# Reading a minibinder interface, swap by swap

A glutamate near the end of a helix stands out on SH3 domain-binding glutamic acid-rich-like protein 3 from Clupeocephala: arginines from both helices of a 90-residue minibinder converge on it. Every structure here is predicted, and every effect on binding is a computational judgment of the modelled interface, with nothing measured.

Target sequence: MRKGTARSDNIQPVSTPKLFAVSDLRKTPKKVKSQQAEVMRILESKSIKYELIDISVGGAVRDEMRSKSGNPTAIPPQIFNEDQYCGNYDMFSEAVEADTVEQFLKIA

Starting binder: SEYERIIRELEREEEIANAEYAELRVQRDRVFQRLREAEAELDRVENTDPVEAARLRRIIRRLEREAEVLRQPRRAVRKRISELLDLIDA

Here is the predicted structure of the unmutated complex.
């Protein structure tokens, strides 16, 4: 699914965005469920491959998300490209509005 | 109960807001598709056909204004959905 030829002036090494989310939805607030689902839906509708990082597997993964985002109270979804923080749901939503999702994800 | 009735009403309002957001998404996607098509054509002709390039720049400006008009309503609906979800989760 490589789309990079249409954006030759922004070619970077191809990498896969990481989406920190909660797979165990039993005690997850409805807002978190709704927002992470919307991110997944949009990425999939654009045929953008991403890696899902499940923070419900343990506190160490959640602490990594919070440390790397620079926000000690960060909640999912949080989006990264390798070790670079891309943003949270609100930032992702603004990129959708501007039609700059690939730039937001650092894949274009 | 009264609490359960309030929650059901909030969920109905969220469902309506989600539908409104989806309708606005269709409008936005259509505008951006046309904008990207015009930008791609401008790239092809910009250095070889100045009359067509000028026409395409006018179209692009119009489409950008259309996209801007949609921006605030979409943000408003998204903010309302977020507020409804906060209330439901409370």
């Amino acid at each position: 699914m490589r789309k990079g030829t249409a954006r030759s002036d922004n070619i970077q090494p191809v990498s896969t965005p990481k989406l920190f989310a909660v797979s165990d939805l039993r005690k997850t607030p409805k807002k978190v469920k709704s927002q992470q689902a919307e991110v997944m839906r949009i990425l999939e509708s654009k045929s953008i491959k991403y890696e899902l990082i499940d923070i419900s597997v343990g506190g160490a993964v959640r602490d990594e998300m919070r440390s790397k985002s620079g926000n000690p109270t960060a909640i999912p979804p949080q989006i990264f490209n390798e070790d670079q923080y891309c943003g949270n749901y609100d930032m992702f939503s603004e990129a959708v509005e501007a039609d700059t999702v690939e730039q937001f994800l650092k894949i274009a | 109960s009264e609490y359960e009735r309030i929650i059901r009403e909030l969920e109905r309002e969220e469902e309506i807001a989600n539908a409104e957001y989806a309708e606005l998404r269709v409008q936005r996607d259509r505008v951006f598709q046309r904008l990207r098509e015009a930008e791609a054509e401008l790239d092809r002709v910009e250095n070889t056909d100045p009359v067509e390039a000028a026409r395409l720049r006018r179209i692009i400006r119009r489409l950008e204004r259309e996209a801007e008009v949609l921006r605030q309503p979409r943000r408003a609906v998204r903010k309302r959905i977020s507020e409804l979800l906060d209330l439901i989760d409370a």

That glutamate is target E97, in an acidic stretch with D90, E94 and D99. Elsewhere, target K30 and K31 meet the end of binder helix 2. Each design is compared with the parent sequence, meaning the best one so far.

## E14Y, R28E and F32Q

What happens when binder helix 1 takes E14Y, R28E and F32Q together?

Result: The design underperforms badly in silico, with no reliable placement on the target. In the parent sequence, E14 pairs with target K30, R28 lies against target V96 and E97, and F32 against target D99. Facing E97 with another acid may cause repulsion, but no swap can be blamed alone.

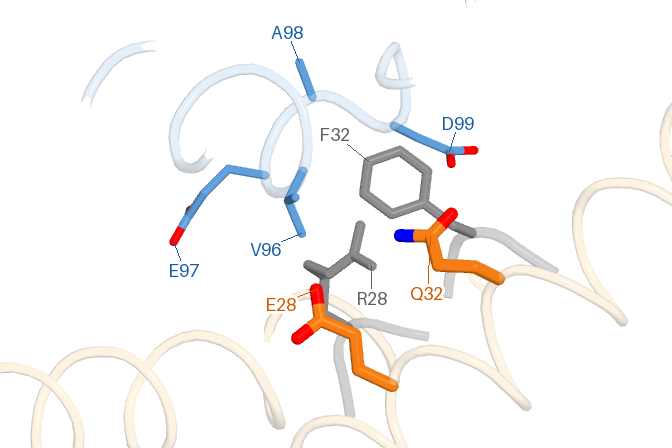
R28E and F32Q near target V96 to D99, with old side chains gray, new ones orange and target residues blue. Each close-up shows one of several predicted models, with close polar atoms joined by dashes; the text follows the consensus of the predictions, so the two can differ.

## R25K, R28Y and L85A

How about R25K and R28Y in helix 1, with L85A in helix 2?

Result: A much weaker binder is expected, and its position is uncertain. Binder R25 originally sits near the like-charged target R41, R28 hydrogen-bonds to the target V96 backbone, and L85 rests on target K30 and K31. Disturbing both ends of the interface may be too much.

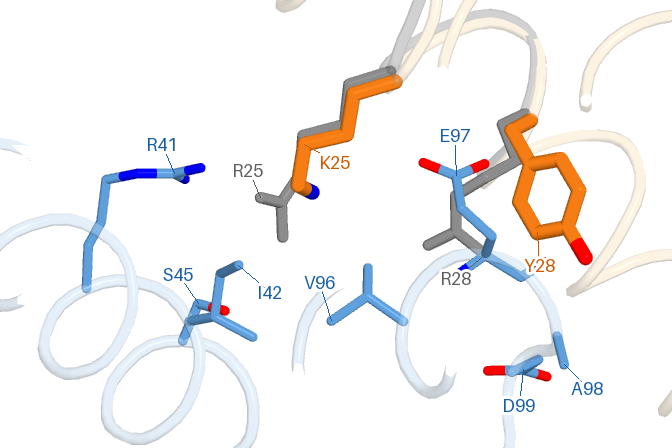
R28Y and R25K, overlaid on the parent pose, near target R41, V96 and E97.

## R74K and L85Q

What do R74K and L85Q do in helix 2?

Result: The modelled interface deteriorates. Binder R74 forms a salt bridge with target E97, which K74 only grazes. Binder Q85 retains the leucine's packing and adds a hydrogen bond to target S34. New salt bridges appear elsewhere, but binder R28 lets go of target V96, and the gains apparently fall short.

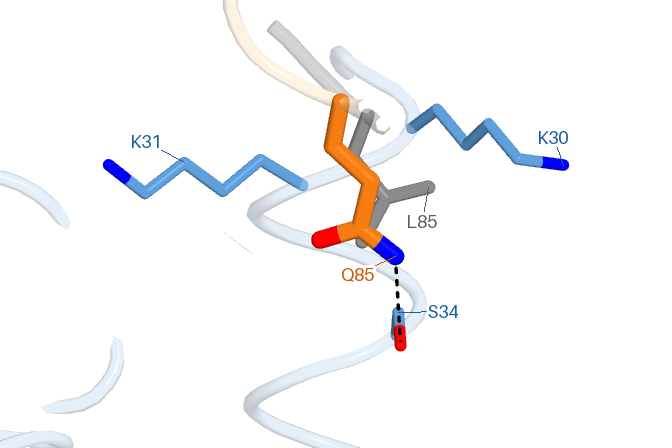
L85Q beside target K30, K31 and S34.

## Y21K

How does the single helix 1 swap Y21K fare?

Result: It underperforms by a wide margin in silico. Binder Y21 only brushes target E38 and E97, so lysine looks a natural match, yet no dependable binding arrangement emerges. The contacts do not explain why.

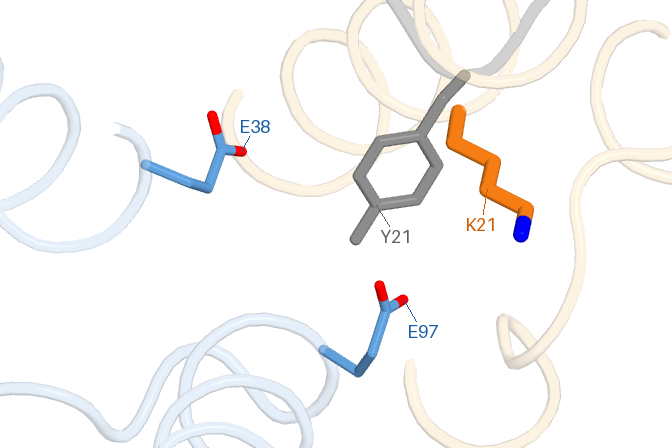
Y21K, superimposed on the parent pose, near target E38 and E97.

## R28G and F32H

What follows from R28G and F32H in helix 1?

Result: The modelled interface improves, and this becomes the parent sequence. Binder G28 gives up the arginine's contacts, while H32 stays against target D99 and adds a hydrogen bond to the target E97 backbone, something a phenylalanine ring cannot offer. Binder Y21 gains a hydrogen bond to E97 and binder R78 a salt bridge to target D90, although binder R74 loses its bridge. Either swap could be responsible.

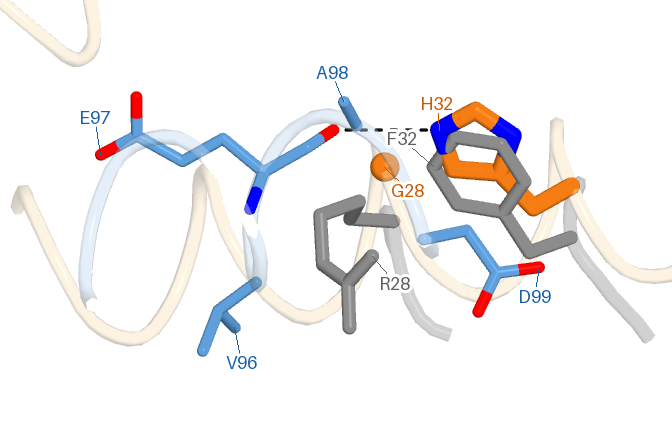
R28G and F32H beside target V96 to D99.

## Y21K, E39D and R74M

Where does Y21K lead alongside E39D in helix 1 and R74M in helix 2?

Result: This design outperforms the parent sequence in silico, and all three swaps carry forward. Binder K21 trades the tyrosine's bond to target E97 for a salt bridge to target E38 and a hydrogen bond to target Y89. Binder M74 still leans on E97, and binder position 39 has no lasting contact before or after.

The same lysine fares very differently in the starting binder. Perhaps removing binder R28 and R74 eases crowding of positive charge, though no design tests this directly.

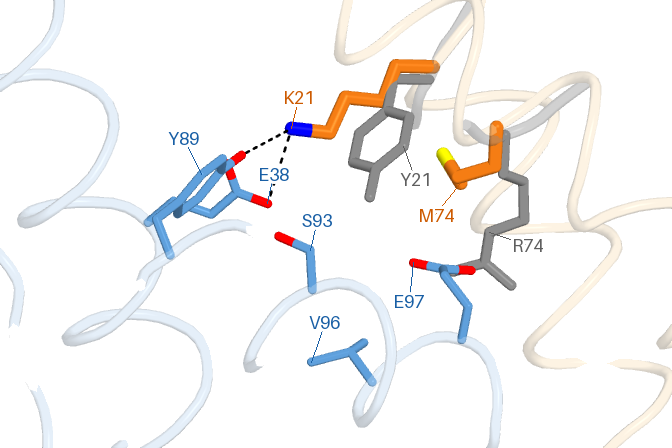
Y21K and R74M with target E38, Y89 and E97.

## R25K, R71K and D86I

What if R25K in helix 1 joins R71K and D86I in helix 2?

Result: The modelled interface deteriorates sharply, leaving no trustworthy pose. Binder R25 and R71 touch the target only lightly in the parent sequence, whereas D86 pairs with target K31. Isoleucine cannot make that salt bridge, which may contribute.

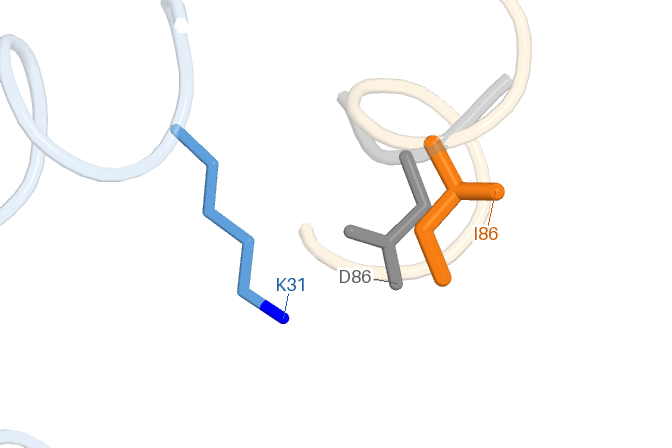
D86I, placed on the parent pose, beside target K31.

## K21R

What does K21R, which keeps the positive charge, change?

Result: The design is expected to be a weaker binder. Binder R21 preserves the hydrogen bond to target Y89 but loses the salt bridge to target E38, and binder R78 parts from target D90. The broader arginine tip may fit less well than lysine's compact amine.

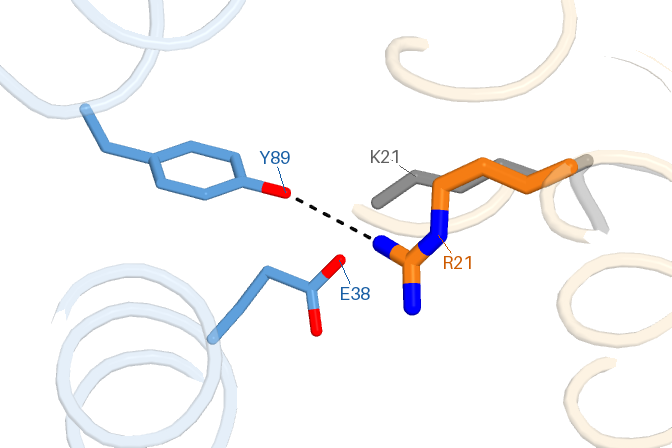
K21R near target E38 and Y89.

## M74I and D86Q

How does helix 2 respond to M74I and D86Q?

Result: The pair underperforms in silico. Binder I74 sits against target E97 as methionine does, while neutral Q86 only skims target K31. The lost salt bridge is a plausible cause, but isoleucine's branching could also matter in a helix.

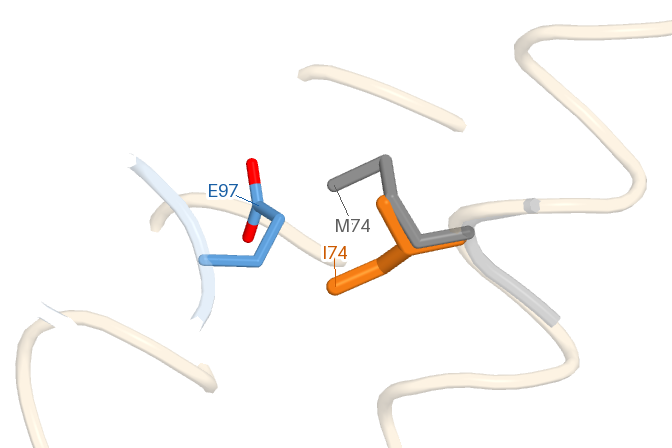
M74I against target E97.

## K21V

And what of a small hydrophobic side chain, as in K21V?

Result: A far weaker binder is expected. Valine is short and uncharged, and the lysine's links to target E38 and Y89 vanish. Binder R78 also loses its packing on target Y89 and its bridge to target D90, suggesting that the effect spreads to helix 2.

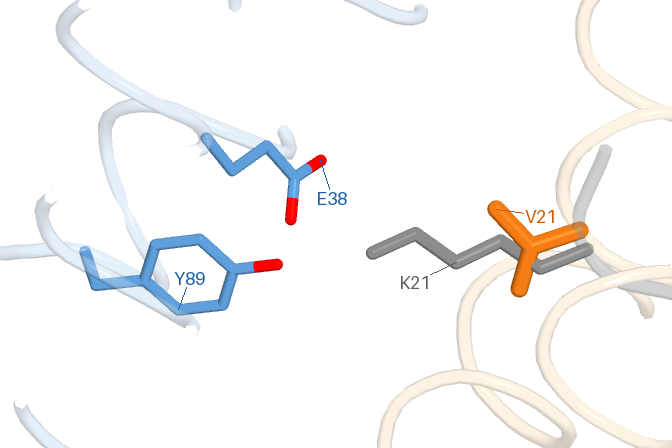
K21V with target E38 and Y89.

## E11Q, R25K and I88T

What comes of E11Q and R25K in helix 1, plus I88T in helix 2?

Result: The design underperforms heavily in silico and cannot be placed with confidence. Binder E11 and I88 only graze target K30, and binder R25 is also loosely engaged, so the contacts explain little. R25K recurs in designs with uncertain poses, but never appears alone.

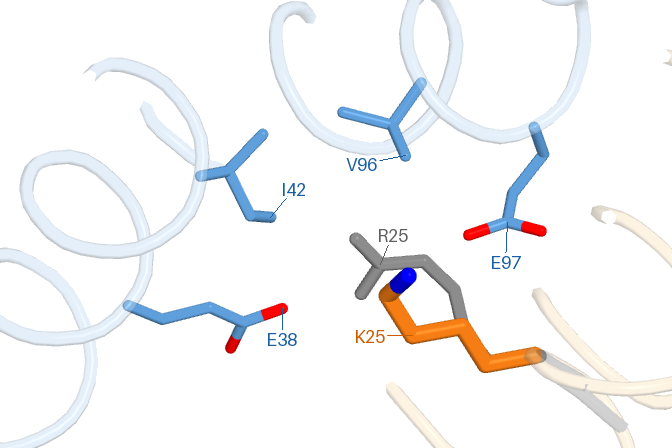
R25K, overlaid on the parent pose, among target E38, I42, V96 and E97.

## G28N

What happens when G28N puts a side chain back at this helix 1 position?

Result: A stronger binder is expected, and the swap enters the parent sequence. Where glycine makes no lasting contact, binder N28 hydrogen-bonds to the backbone of target E97. A short, neutral amide seems well suited to the backbone exposed near the end of this target helix.

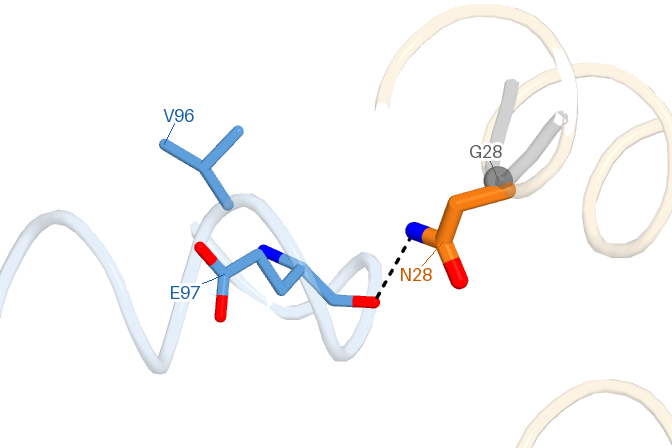
G28N beside target V96 and E97.

## K21Y and N28H

How do two rings in helix 1, K21Y and N28H, compare?

Result: The modelled interface deteriorates. Binder H28 bonds to the backbone of target V96 and E97, while binder H32 shifts its hydrogen bond to target D99. Binder Y21 bonds to target E97, abandoning target E38 and Y89. That loss fits the other replacements of K21, though H28 may share the blame.

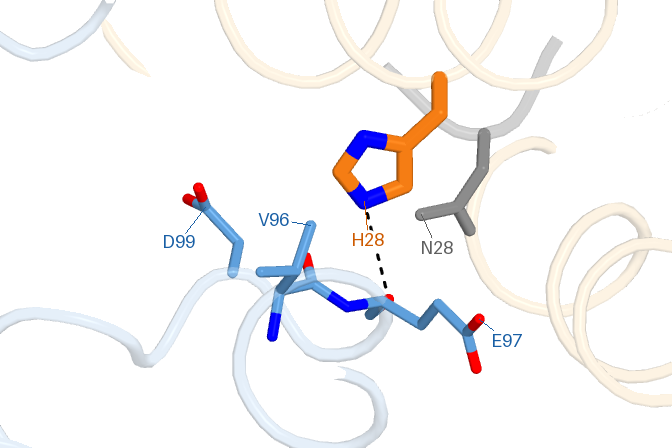
N28H near target V96, E97 and D99.

## N28L and H32R

What about N28L and H32R, one helical turn apart?

Result: Together they underperform in silico. Binder R32 reproduces the histidine's contacts with target E97, A98 and D99. Binder L28 rests on E97, but its hydrocarbon side chain cannot hydrogen-bond to the backbone, which may account for the decline.

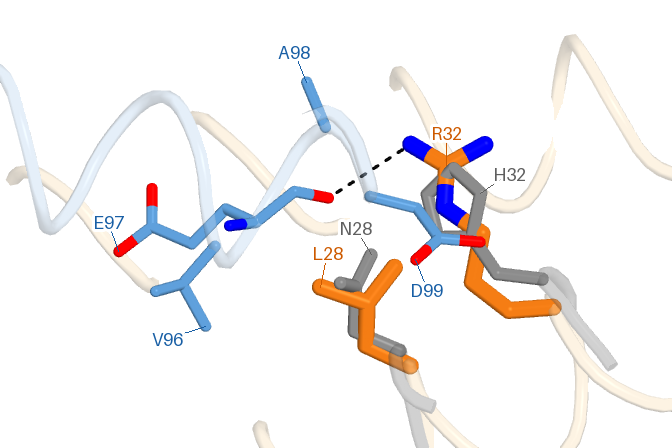
N28L and H32R along target V96 to D99.

## D89Y

What does D89Y do at the end of helix 2?

Result: The design is expected to bind more weakly. The new tyrosine still lies against target P29 and K30, but the aspartate's hydrogen bonds to the backbone of target K30 and K31 disappear. A small carboxylate probably suits the free amide groups at the start of that target helix.

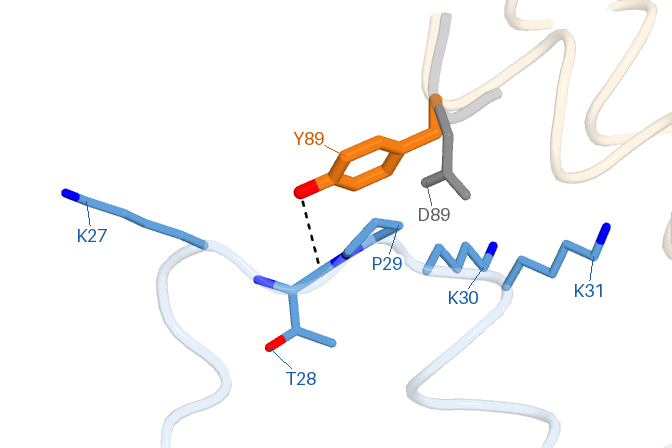
D89Y beside target K27 to K31.

## K21S and D89Y

What if D89Y comes with K21S in helix 1?

Result: The modelled interface deteriorates. Binder S21 loses the links to target E38 and Y89, and the new tyrosine retains only packing against target K30. Binder R25 also comes close to the positive target R41. These contacts do not clearly explain why the decline is milder than with K21V.

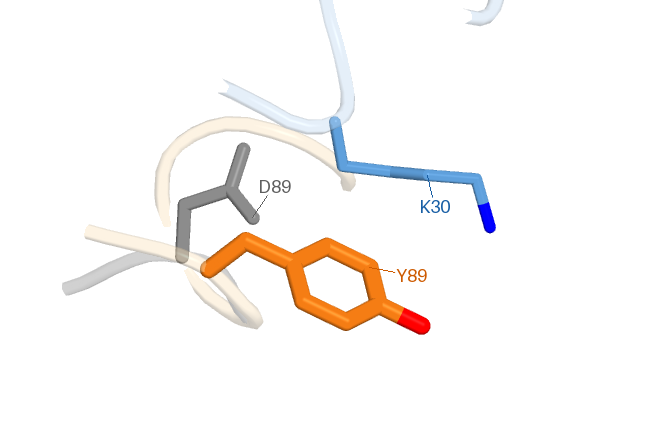
D89Y near target K30, with the parent binder laid onto the new pose.

## The resulting binder

The best design overall is the one produced by G28N: SEYERIIRELEREEEIANAEKAELRVQNDRVHQRLREADAELDRVENTDPVEAARLRRIIRRLEREAEVLRQPMRAVRKRISELLDLIDA

It carries Y21K, R28N, F32H, E39D and R74M relative to the start, which it far outperforms in silico, and its interface is predicted with confidence.

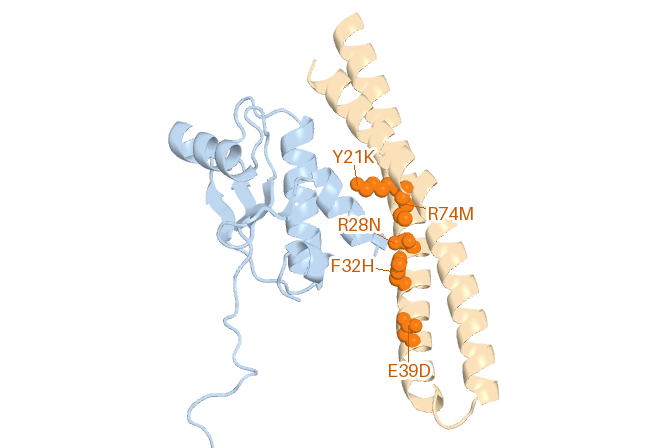
The final complex, with the target pale blue, the binder pale orange and side chains that differ from the start as orange spheres.

## What does this target want?

On binder helix 1, the predictions favor lysine at 21, reaching target E38 and Y89, though only in company with the other retained swaps. They favor asparagine at 28 and histidine at 32, both bonding to the target E97 backbone.

On helix 2, the favored design has methionine at 74 against target E97 and keeps arginines at 71, 75 and 78 facing the acidic stretch around target E94. Around target K30 and K31, it keeps binder acids at 14, 86 and 89 and leucine at 85. Of these, only D89 is tested alone.

The predictions argue against replacing an established K21, even with arginine, and against tyrosine at binder position 89. More tentatively, since the swaps come in groups, they disfavor acidic or bulky residues at 28, lysine at 25, and giving up L85 or the charge at 86.